# Side-chain replacements in a nanobody modelled against an ArnR1-like winged helix domain

The target was an archaeal ArnR1-like winged helix-turn-helix domain-containing protein.

Target sequence: METRRSKLEIYLEVLKIVKGGTDKPTRIMYQANISWQPLMKILSSMVSQELIEEIDMTSGGRRRDKRTSRIYVITMKGEQVIRYFKGVKDFELKDVNIPL

Starting nanobody, numbered sequentially along the chain: QVQLQESGGGSVQAGGSLTLSCAASGYTSGIIRMGWFRQAPGKENEGVAAIFLIFDVTTYADSVKGRFTISRDNAKDTVYLRMNSLKPEDTAIYYCASVSVQPNSPDPKYYWGQGTQVTVSS

A model of the two together, with the target as the first chain:
């Protein structure tokens, strides 16, 4: 039986995988159980929003392996996004009871 | 600091439509989510709709799903709540709320607007 994750669940799962120290995109793909093209779009979006950082590992003195030349690490902003969504419903926000 | 300004509230007959706006100002680069809550007289605060701005992911309360649409202007720090097929039960004060991340704090911060009245008459 197929289980579908919402778009938000997938994005948060990828971000949590990177927070956990999985930095190579092929390993992220397997852990998140998503296809390559969707993953690369998610990672690109997260880099542009500064949730993760892309690090170029092409310098090393050996022949270049472009398939493993880039890794991803979480930023402070990315950690704060995870903290916000941990244990929180989608539109549940802090108390808005304002004395009138 | 983030400031939220709602607009677009008012009175309308049942079946009508209204669009609410919430403009954010101040430190807007850290805003990750915006949404709408409402409170009717004698009732508890209820989440209505929210958007996760980074990925344009929207959520809705079951009571408004199919009738209300939250959207945003990509060029502005403004979100909209288009309310169609309004019912008397939608009468409430509608509050905009936002969640921001801060560069010098591990915890997100929450901000609220002053609210705007929506009244739907039979």
């Amino acid at each position: 039986m197929e289980t579908r994750r919402s778009k938000l669940e997938i994005y948060l799962e990828v971000l949590k995988i990177v927070k956990g120290g999985t930095d190579k995109p092929t390993r992220i793909m397997y852990q998140a159980n998503i296809s390559w093209q969707p993953l690369m779009k998610i990672l690109s979006s997260m880099v542009s929003q500064e949730l993760i950082e892309e690090i170029d590992m092409t310098s090393g003195g050996r022949r270049r392996d472009k398939r493993t030349s880039r890794i991803y690490v979480i930023t402070m902003k990315g950690e704060q996004v995870i903290r916000y969504f941990k244990g929180v419903k989608d539109f549940e926000l802090k108390d808005v009871n304002i004395p009138l | 600091q983030v400031q939220l300004q709602e607009s677009g509230g008012g009175s309308v007959q049942a079946g009508g439509s209204l669009t609410l706006s919430c403009a954010a100002s101040g430190y807007t680069s850290g805003i990750i989510r915006m949404g709408w809550f409402r409170q009717a007289p004698g009732k508890e605060n209820e989440g209505v709709a929210a958007i996760f701005l980074i990925f344009d992911v929207t959520t809705y309360a079951d009571s408004v799903k199919g009738r209300f649409t939250i959207s945003r202007d990509n060029a502005k720090d403004t979100v909209y709540l288009r309310m169609n097929s309004l019912k008397p039960e939608d009468t409430a004060i509608y509050y905009c709320a936002s969640v921001s991340v801060q560069p010098n704090s591990p915890d997100p911060k929450y901000y609220w607007g002053q609210g705007t009245q929506v009244t739907v008459s039979s």

None of these binders was made or assayed; all structures and binding effects are computed predictions.

Mutant 1. P103R replaced a CDR3 proline that had no lasting contact with the target. Upon this replacement, the complex was predicted to form about as readily. The arginine found no regular partner either, which probably explained the indifference. The starting design remained the current lead.

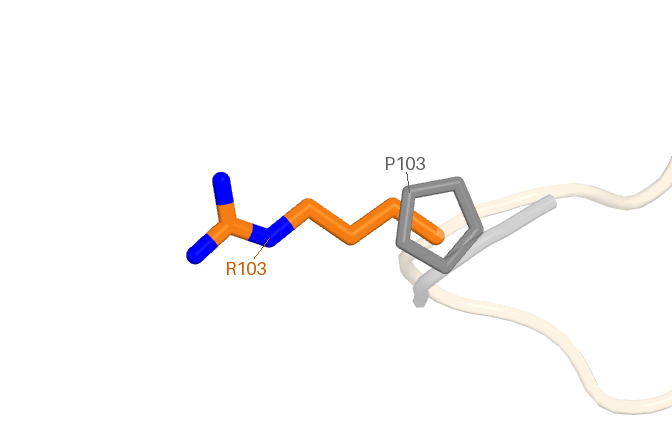
P103R, with no target residue near enough to draw; in close-ups the old side chain is gray, the new one orange and target residues blue. The close-ups each come from a single predicted structure, whose polar contacts are dashed; some don't hold up in repeat predictions, and the text doesn't count them.

Mutant 2. F52M changed a CDR2 phenylalanine that lay against the target's Leu8 and Phe85. It was binding-neutral in the model and was not kept. Methionine held Phe85 but lost Leu8, while binder Trp112 reached target Leu100. A flexible hydrophobic chain apparently made an adequate substitute for the ring.

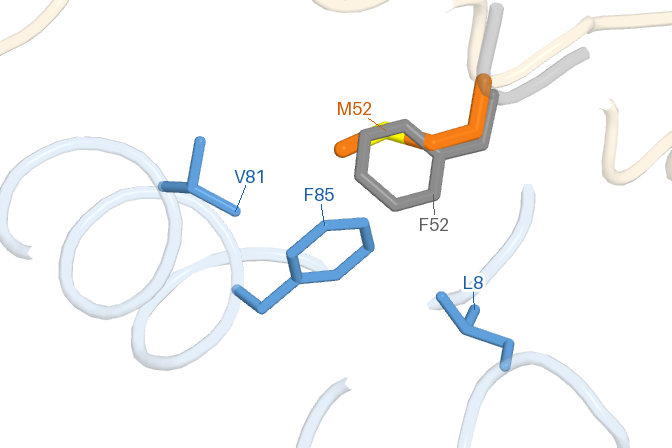
F52M with target Leu8, Val81 and Phe85.

Mutant 3. V57M/P108W altered a CDR2 valine touching target Leu8 and a CDR3 proline touching target Tyr84. The predicted result was essentially unaffected binding, so the lead stood. Met57 still met Leu8, and Trp108 spanned both Arg83 and Tyr84. The extra bulk seemed to fit without adding a net benefit.

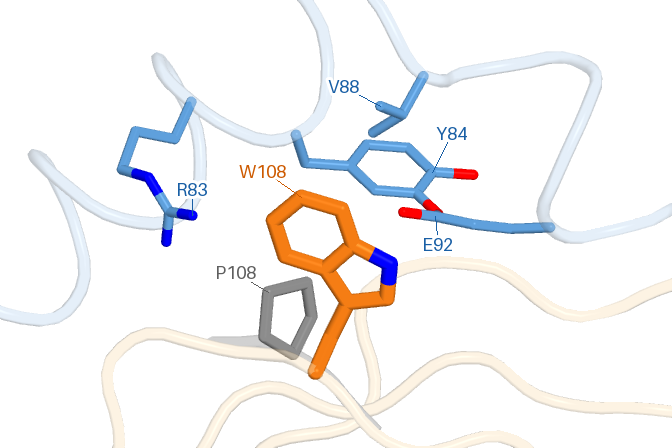
P108W with target Arg83, Tyr84, Val88 and Glu92.

Mutant 4. S105R/Y110K replaced two CDR3 residues: Ser105, which had a backbone hydrogen bond with target Gln80, and Tyr110, which grazed target Tyr84. The pair left the binder's predicted potency about the same and was set aside. The nanobody sat differently, but Arg105 kept the bond and Lys110 only brushed target Pro99 and Leu100. Neither original side chain appeared essential.

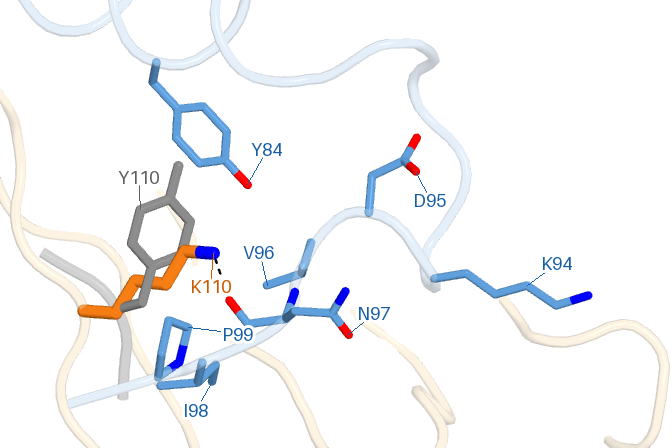
Y110K with target Tyr84 and the stretch from Lys94 to Pro99.

Mutant 5. P106A removed a CDR3 proline that rested on target Arg83 and shared a backbone hydrogen bond with it. Applied to the current lead, it was computed to be binding-neutral and was not adopted. Alanine preserved the bond but lost the packing, suggesting that the ring contributed little.

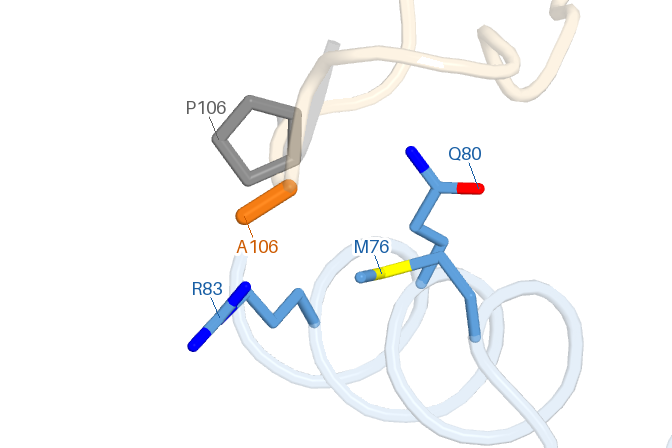
P106A with target Met76, Gln80 and Arg83.

Mutant 6. V101K exchanged a CDR3 valine that sat against target Gln80. With this replacement, the complex was predicted to form far less readily, and the mutant was discarded. No reliable binding arrangement emerged, so new contacts could not be assigned. A long, positive side chain may have been unwelcome on a helix that already presented Lys77 and Arg83.

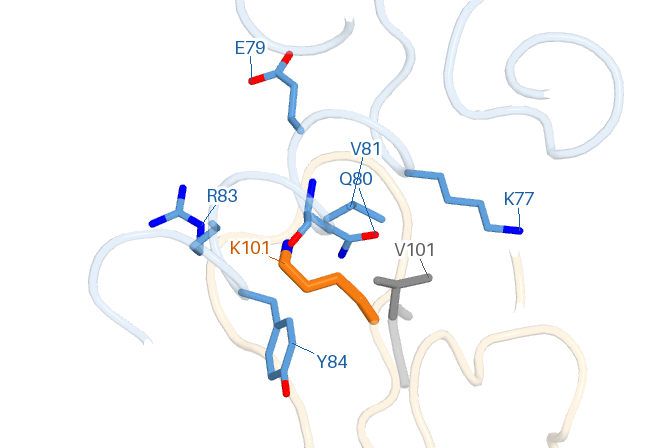
V101K laid onto the earlier design's pose, with target residues including Lys77, Gln80 and Arg83.

Mutant 7. I54L/P106Y changed CDR2 Ile54, which contacted target Gln49 and Leu51, together with the proline beside target Arg83. The combination was neutral for predicted binding and was not retained. Leu54 kept both partners, added target Val81 and made a backbone hydrogen bond with Gln49; binder Trp112 also reached target Leu100. Tyr106 leaned on Arg83 without the former bond, so gains and losses may have cancelled.

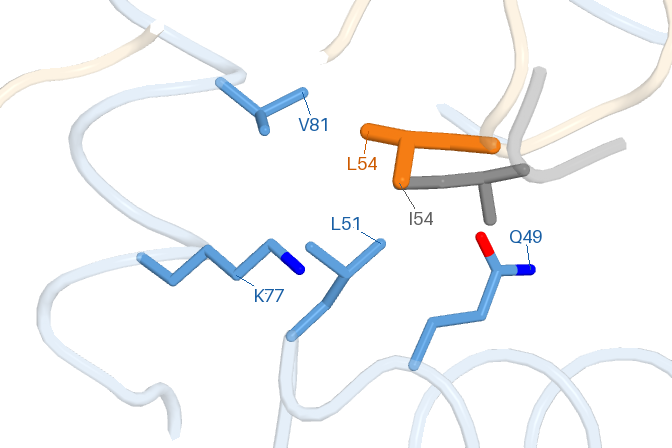
I54L with target Gln49, Leu51, Lys77 and Val81.

Mutant 8. F55V/V101N replaced the CDR2 phenylalanine lying against target Tyr11 and the valine against target Gln80. The bottom line was no appreciable change in modelled binding, and no new lead. The nanobody settled differently, with Val55 still on Tyr11 and Asn101 touching both Lys77 and Gln80. Position 101 thus seemed to tolerate polarity, which pointed to length or charge as lysine's problem.

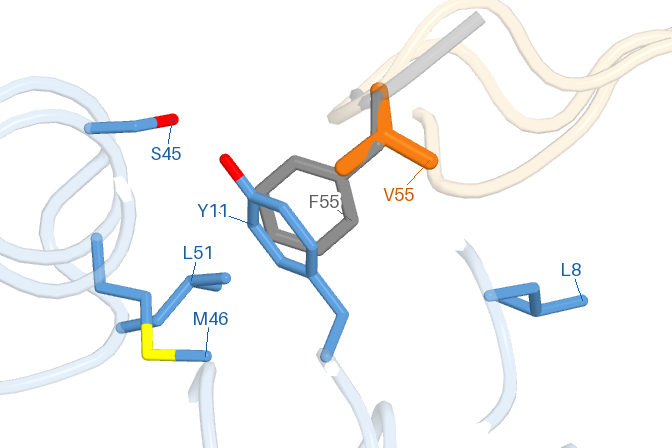
F55V with target Leu8, Tyr11, Ser45, Met46 and Leu51.

Mutant 9. P106R again replaced the proline that packed and hydrogen-bonded with target Arg83. It rendered the binder neither more nor less potent in the prediction and was not kept. Arg106 lay against Arg83, bringing like charges together, and binder Phe52 lost target Leu8. The position was probably exposed enough for water to soften the repulsion.

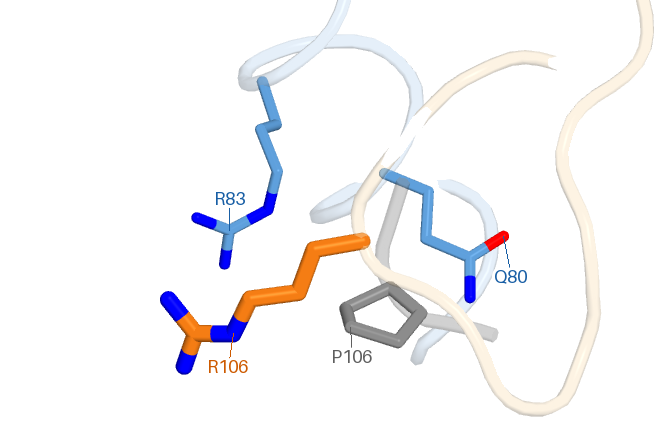
P106R with target Gln80 and Arg83.

Mutant 10. F55Y/V99L added a hydroxyl to the ring touching target Tyr11 and lengthened a CDR3 valine touching target Tyr84. Applied to the current lead, the pair strongly disfavored predicted binding and was dropped. The model could not place the nanobody with confidence. Either larger side chain might have crowded its site, but neither was tried alone.

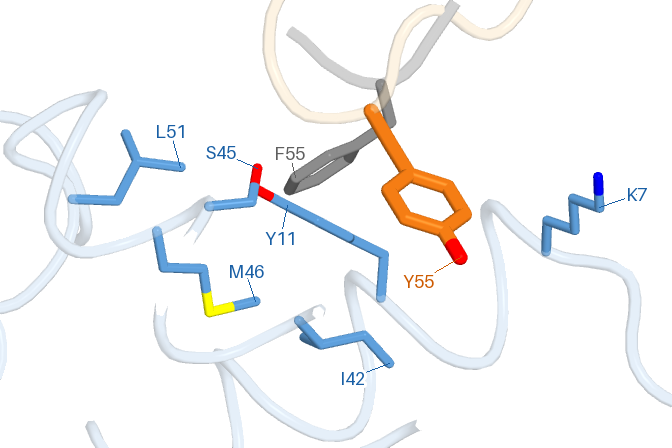
F55Y with target residues including Lys7, Tyr11, Ser45 and Leu51.

Mutant 11. S105Q/D107S changed the serine bonded to target Gln80 and a CDR3 aspartate that formed a salt bridge with target Arg83. The complex was expected to form about as readily, leaving the lead unchanged. Gln105 retained the backbone hydrogen bond, whereas Ser107 had no persistent contact. The salt bridge appeared dispensable, as exposed ion pairs often are.

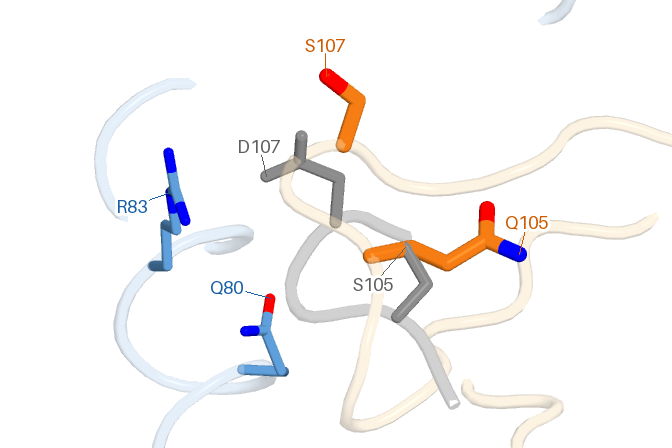
S105Q/D107S with target Gln80 and Arg83.

Mutant 12. F55S put a small polar residue in place of the ring against target Tyr11. It was predicted to be binding-neutral and was not carried forward. Ser55 touched target Leu8 and Tyr11 and made a backbone hydrogen bond with Lys7. Binder Phe37 gained target Val96, while binder Ile54 lost its packing with target Gln49. The new contacts may have offset the missing ring.

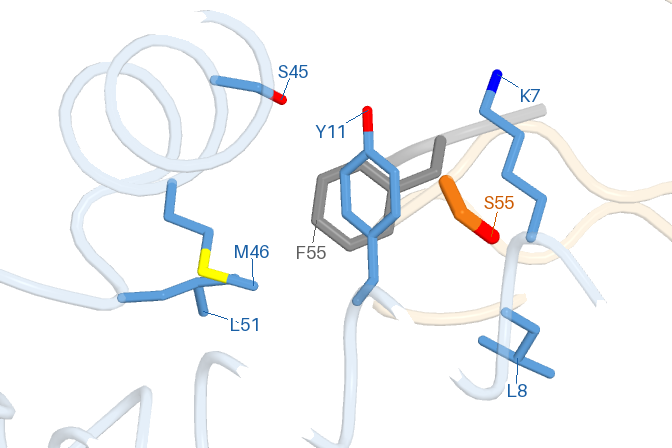
F55S with target residues including Lys7, Leu8 and Tyr11.

Mutant 13. F55L/P103R combined another replacement of the ring on target Tyr11 with that of the contact-free CDR3 proline. The net result was improved predicted binding, and this mutant became the current lead. The nanobody repositioned, with Leu55 nestled against target Lys7, Leu8 and Tyr11; binder Ile54 also reached Tyr11, and binder Tyr95 met target Leu100. Arg103 still lacked a regular partner and had been neutral alone, so leucine was the likelier cause, perhaps because its branched shape fitted this helix better than a flat ring.

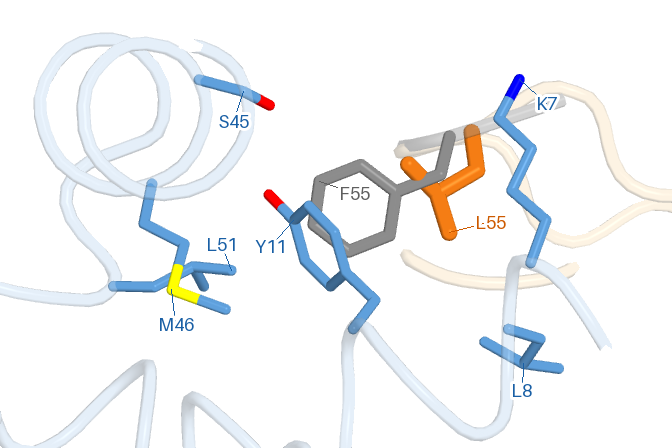
F55L with target residues including Lys7, Leu8, Tyr11 and Leu51.

Mutant 14. R33K/S105G replaced a CDR1 arginine that lay against and hydrogen-bonded to target Tyr84, along with the serine bonded to target Gln80. The pair rendered the binder more potent in the model, and both replacements entered the current lead. Lys33 kept both interactions with Tyr84, while Gly105 only skimmed Gln80. Binder Ser29 gained a backbone hydrogen bond with target Lys77, but binder Val57 and Trp112 lost target Leu8 and Ile98, respectively. These contacts did not explain the gain, and neither replacement could be credited separately.

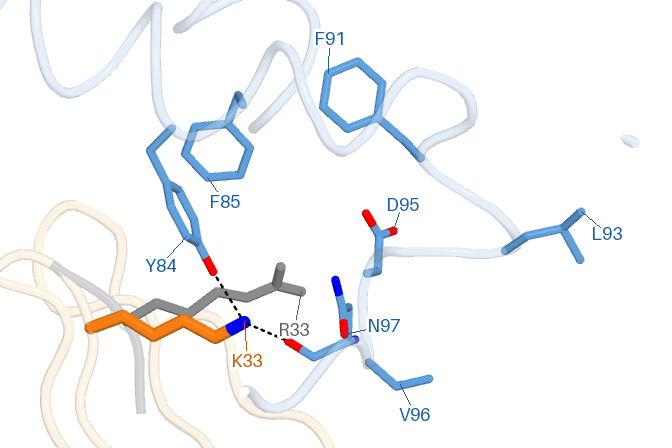
R33K with target residues including Tyr84, Phe85, Phe91 and Val96.

Mutant 15. K33L removed the newly installed lysine, which both touched and hydrogen-bonded to target Tyr84. Applied to the current lead, it strongly favored predicted binding and was carried forward. Leu33 left Tyr84 for the target's Phe85, Phe91 and Val96. Binder Tyr27 and Thr59 formed hydrogen bonds to target Lys77 and the Phe91 backbone, respectively, and binder Ala50 met Val96. The binder's Ser29 and Ile54 each lost a backbone hydrogen bond, and its Ile32 left Tyr84. Leucine probably completed a hydrophobic cluster in which arginine or lysine would have been costly to bury.

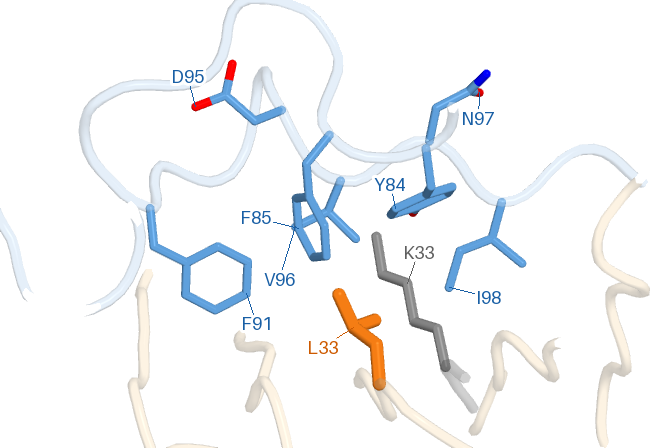
K33L with target residues including Tyr84, Phe85, Phe91 and Val96.

Mutant 16. F52W/D107L enlarged the ring that now contacted target Leu8, Phe85 and Phe91, and removed the aspartate paired with target Arg83. Upon these replacements, the complex was computed to form far less readily, so the lead was retained. Trp52 lay against Tyr84 and Phe85, Leu107 against Arg83, and binder Pro108 gained Tyr84. Binder Leu33 lost Phe85 and Phe91, and binder Val57 also lost Phe91. Tryptophan plausibly disrupted the cluster, since losing the salt bridge had been tolerated earlier, although Leu107 could not be ruled out.

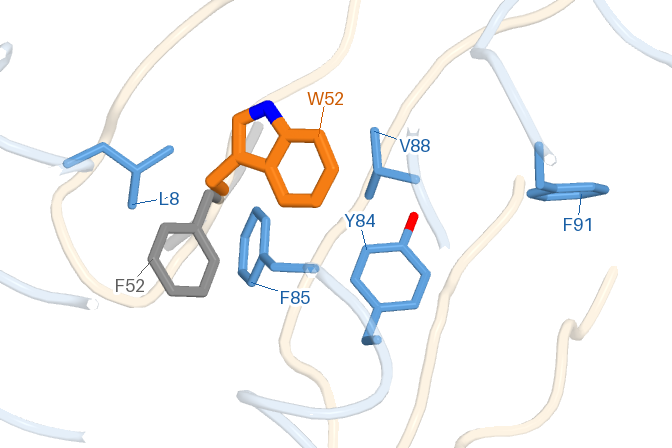
F52W with target Leu8, Tyr84, Phe85, Val88 and Phe91.

Mutant 17. L55G deleted the side chain lodged against target Lys7, Leu8 and Tyr11. It was a large loss for predicted binding and was rejected. Gly55 made only glancing contact with target Tyr11 and Ser45, although binder Ile54 picked up target Leu51 and binder Val57 reached Lys7. Lost hydrophobic burial, perhaps with a looser CDR2 loop, was the likely cause.

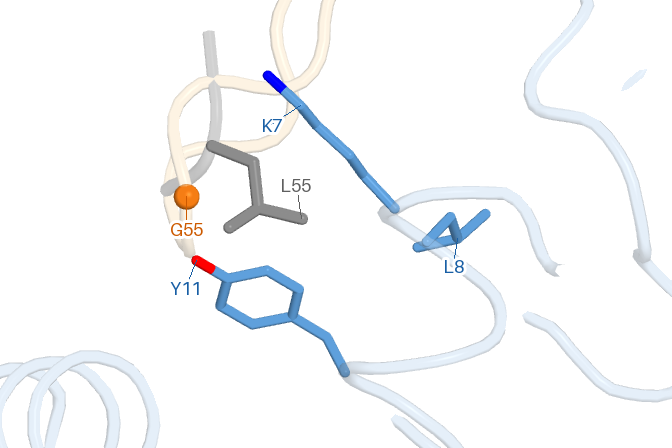
L55G with target Lys7, Leu8 and Tyr11.

The best design overall was mutant 15, which carried R33L/F55L/P103R/S105G relative to the start. It was predicted to bind far better than the starting nanobody, with a confidently modelled interface.

Final sequence: QVQLQESGGGSVQAGGSLTLSCAASGYTSGIILMGWFRQAPGKENEGVAAIFLILDVTTYADSVKGRFTISRDNAKDTVYLRMNSLKPEDTAIYYCASVSVQRNGPDPKYYWGQGTQVTVSS

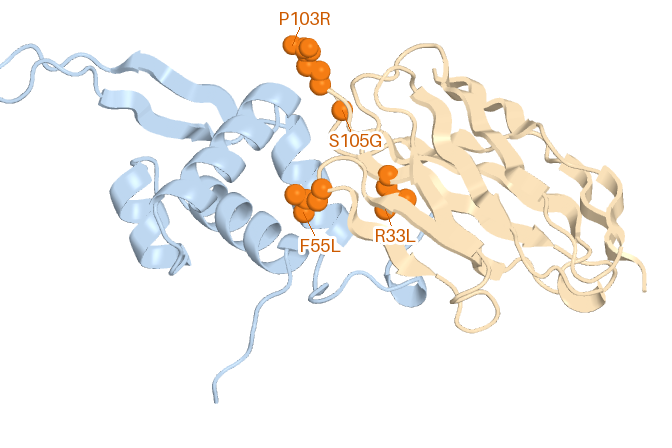
The whole final complex, with the target pale blue, the binder pale orange and side chains that differ from the start as orange spheres.

Against this target, the predictions favored medium-sized hydrophobic side chains at two neighboring sites. At the first, binder Leu33 and Phe52, supported by Ala50, Val57 and Thr59, covered the patch around target Phe85, Phe91 and Val96. At the second, binder Leu55 and Ile54 met the helix bearing target Tyr11. Around these, binder Val99 and Tyr110 contacted target Tyr84, Val101 lay against target Lys77 and Gln80, and framework Phe37 and Trp112 held the target's tail at Ile98.

Binder positions 103 and 105 to 108 tolerated varied chemistry, even though Arg103 and Asp107 ended in salt bridges with target Glu50 and Arg83. The predictions argued against a positive residue at binder position 33, lysine at 101 and glycine at 55. They also counselled caution with added bulk at 52, 55 and 99 and with leucine at 107, although that evidence came only from paired replacements.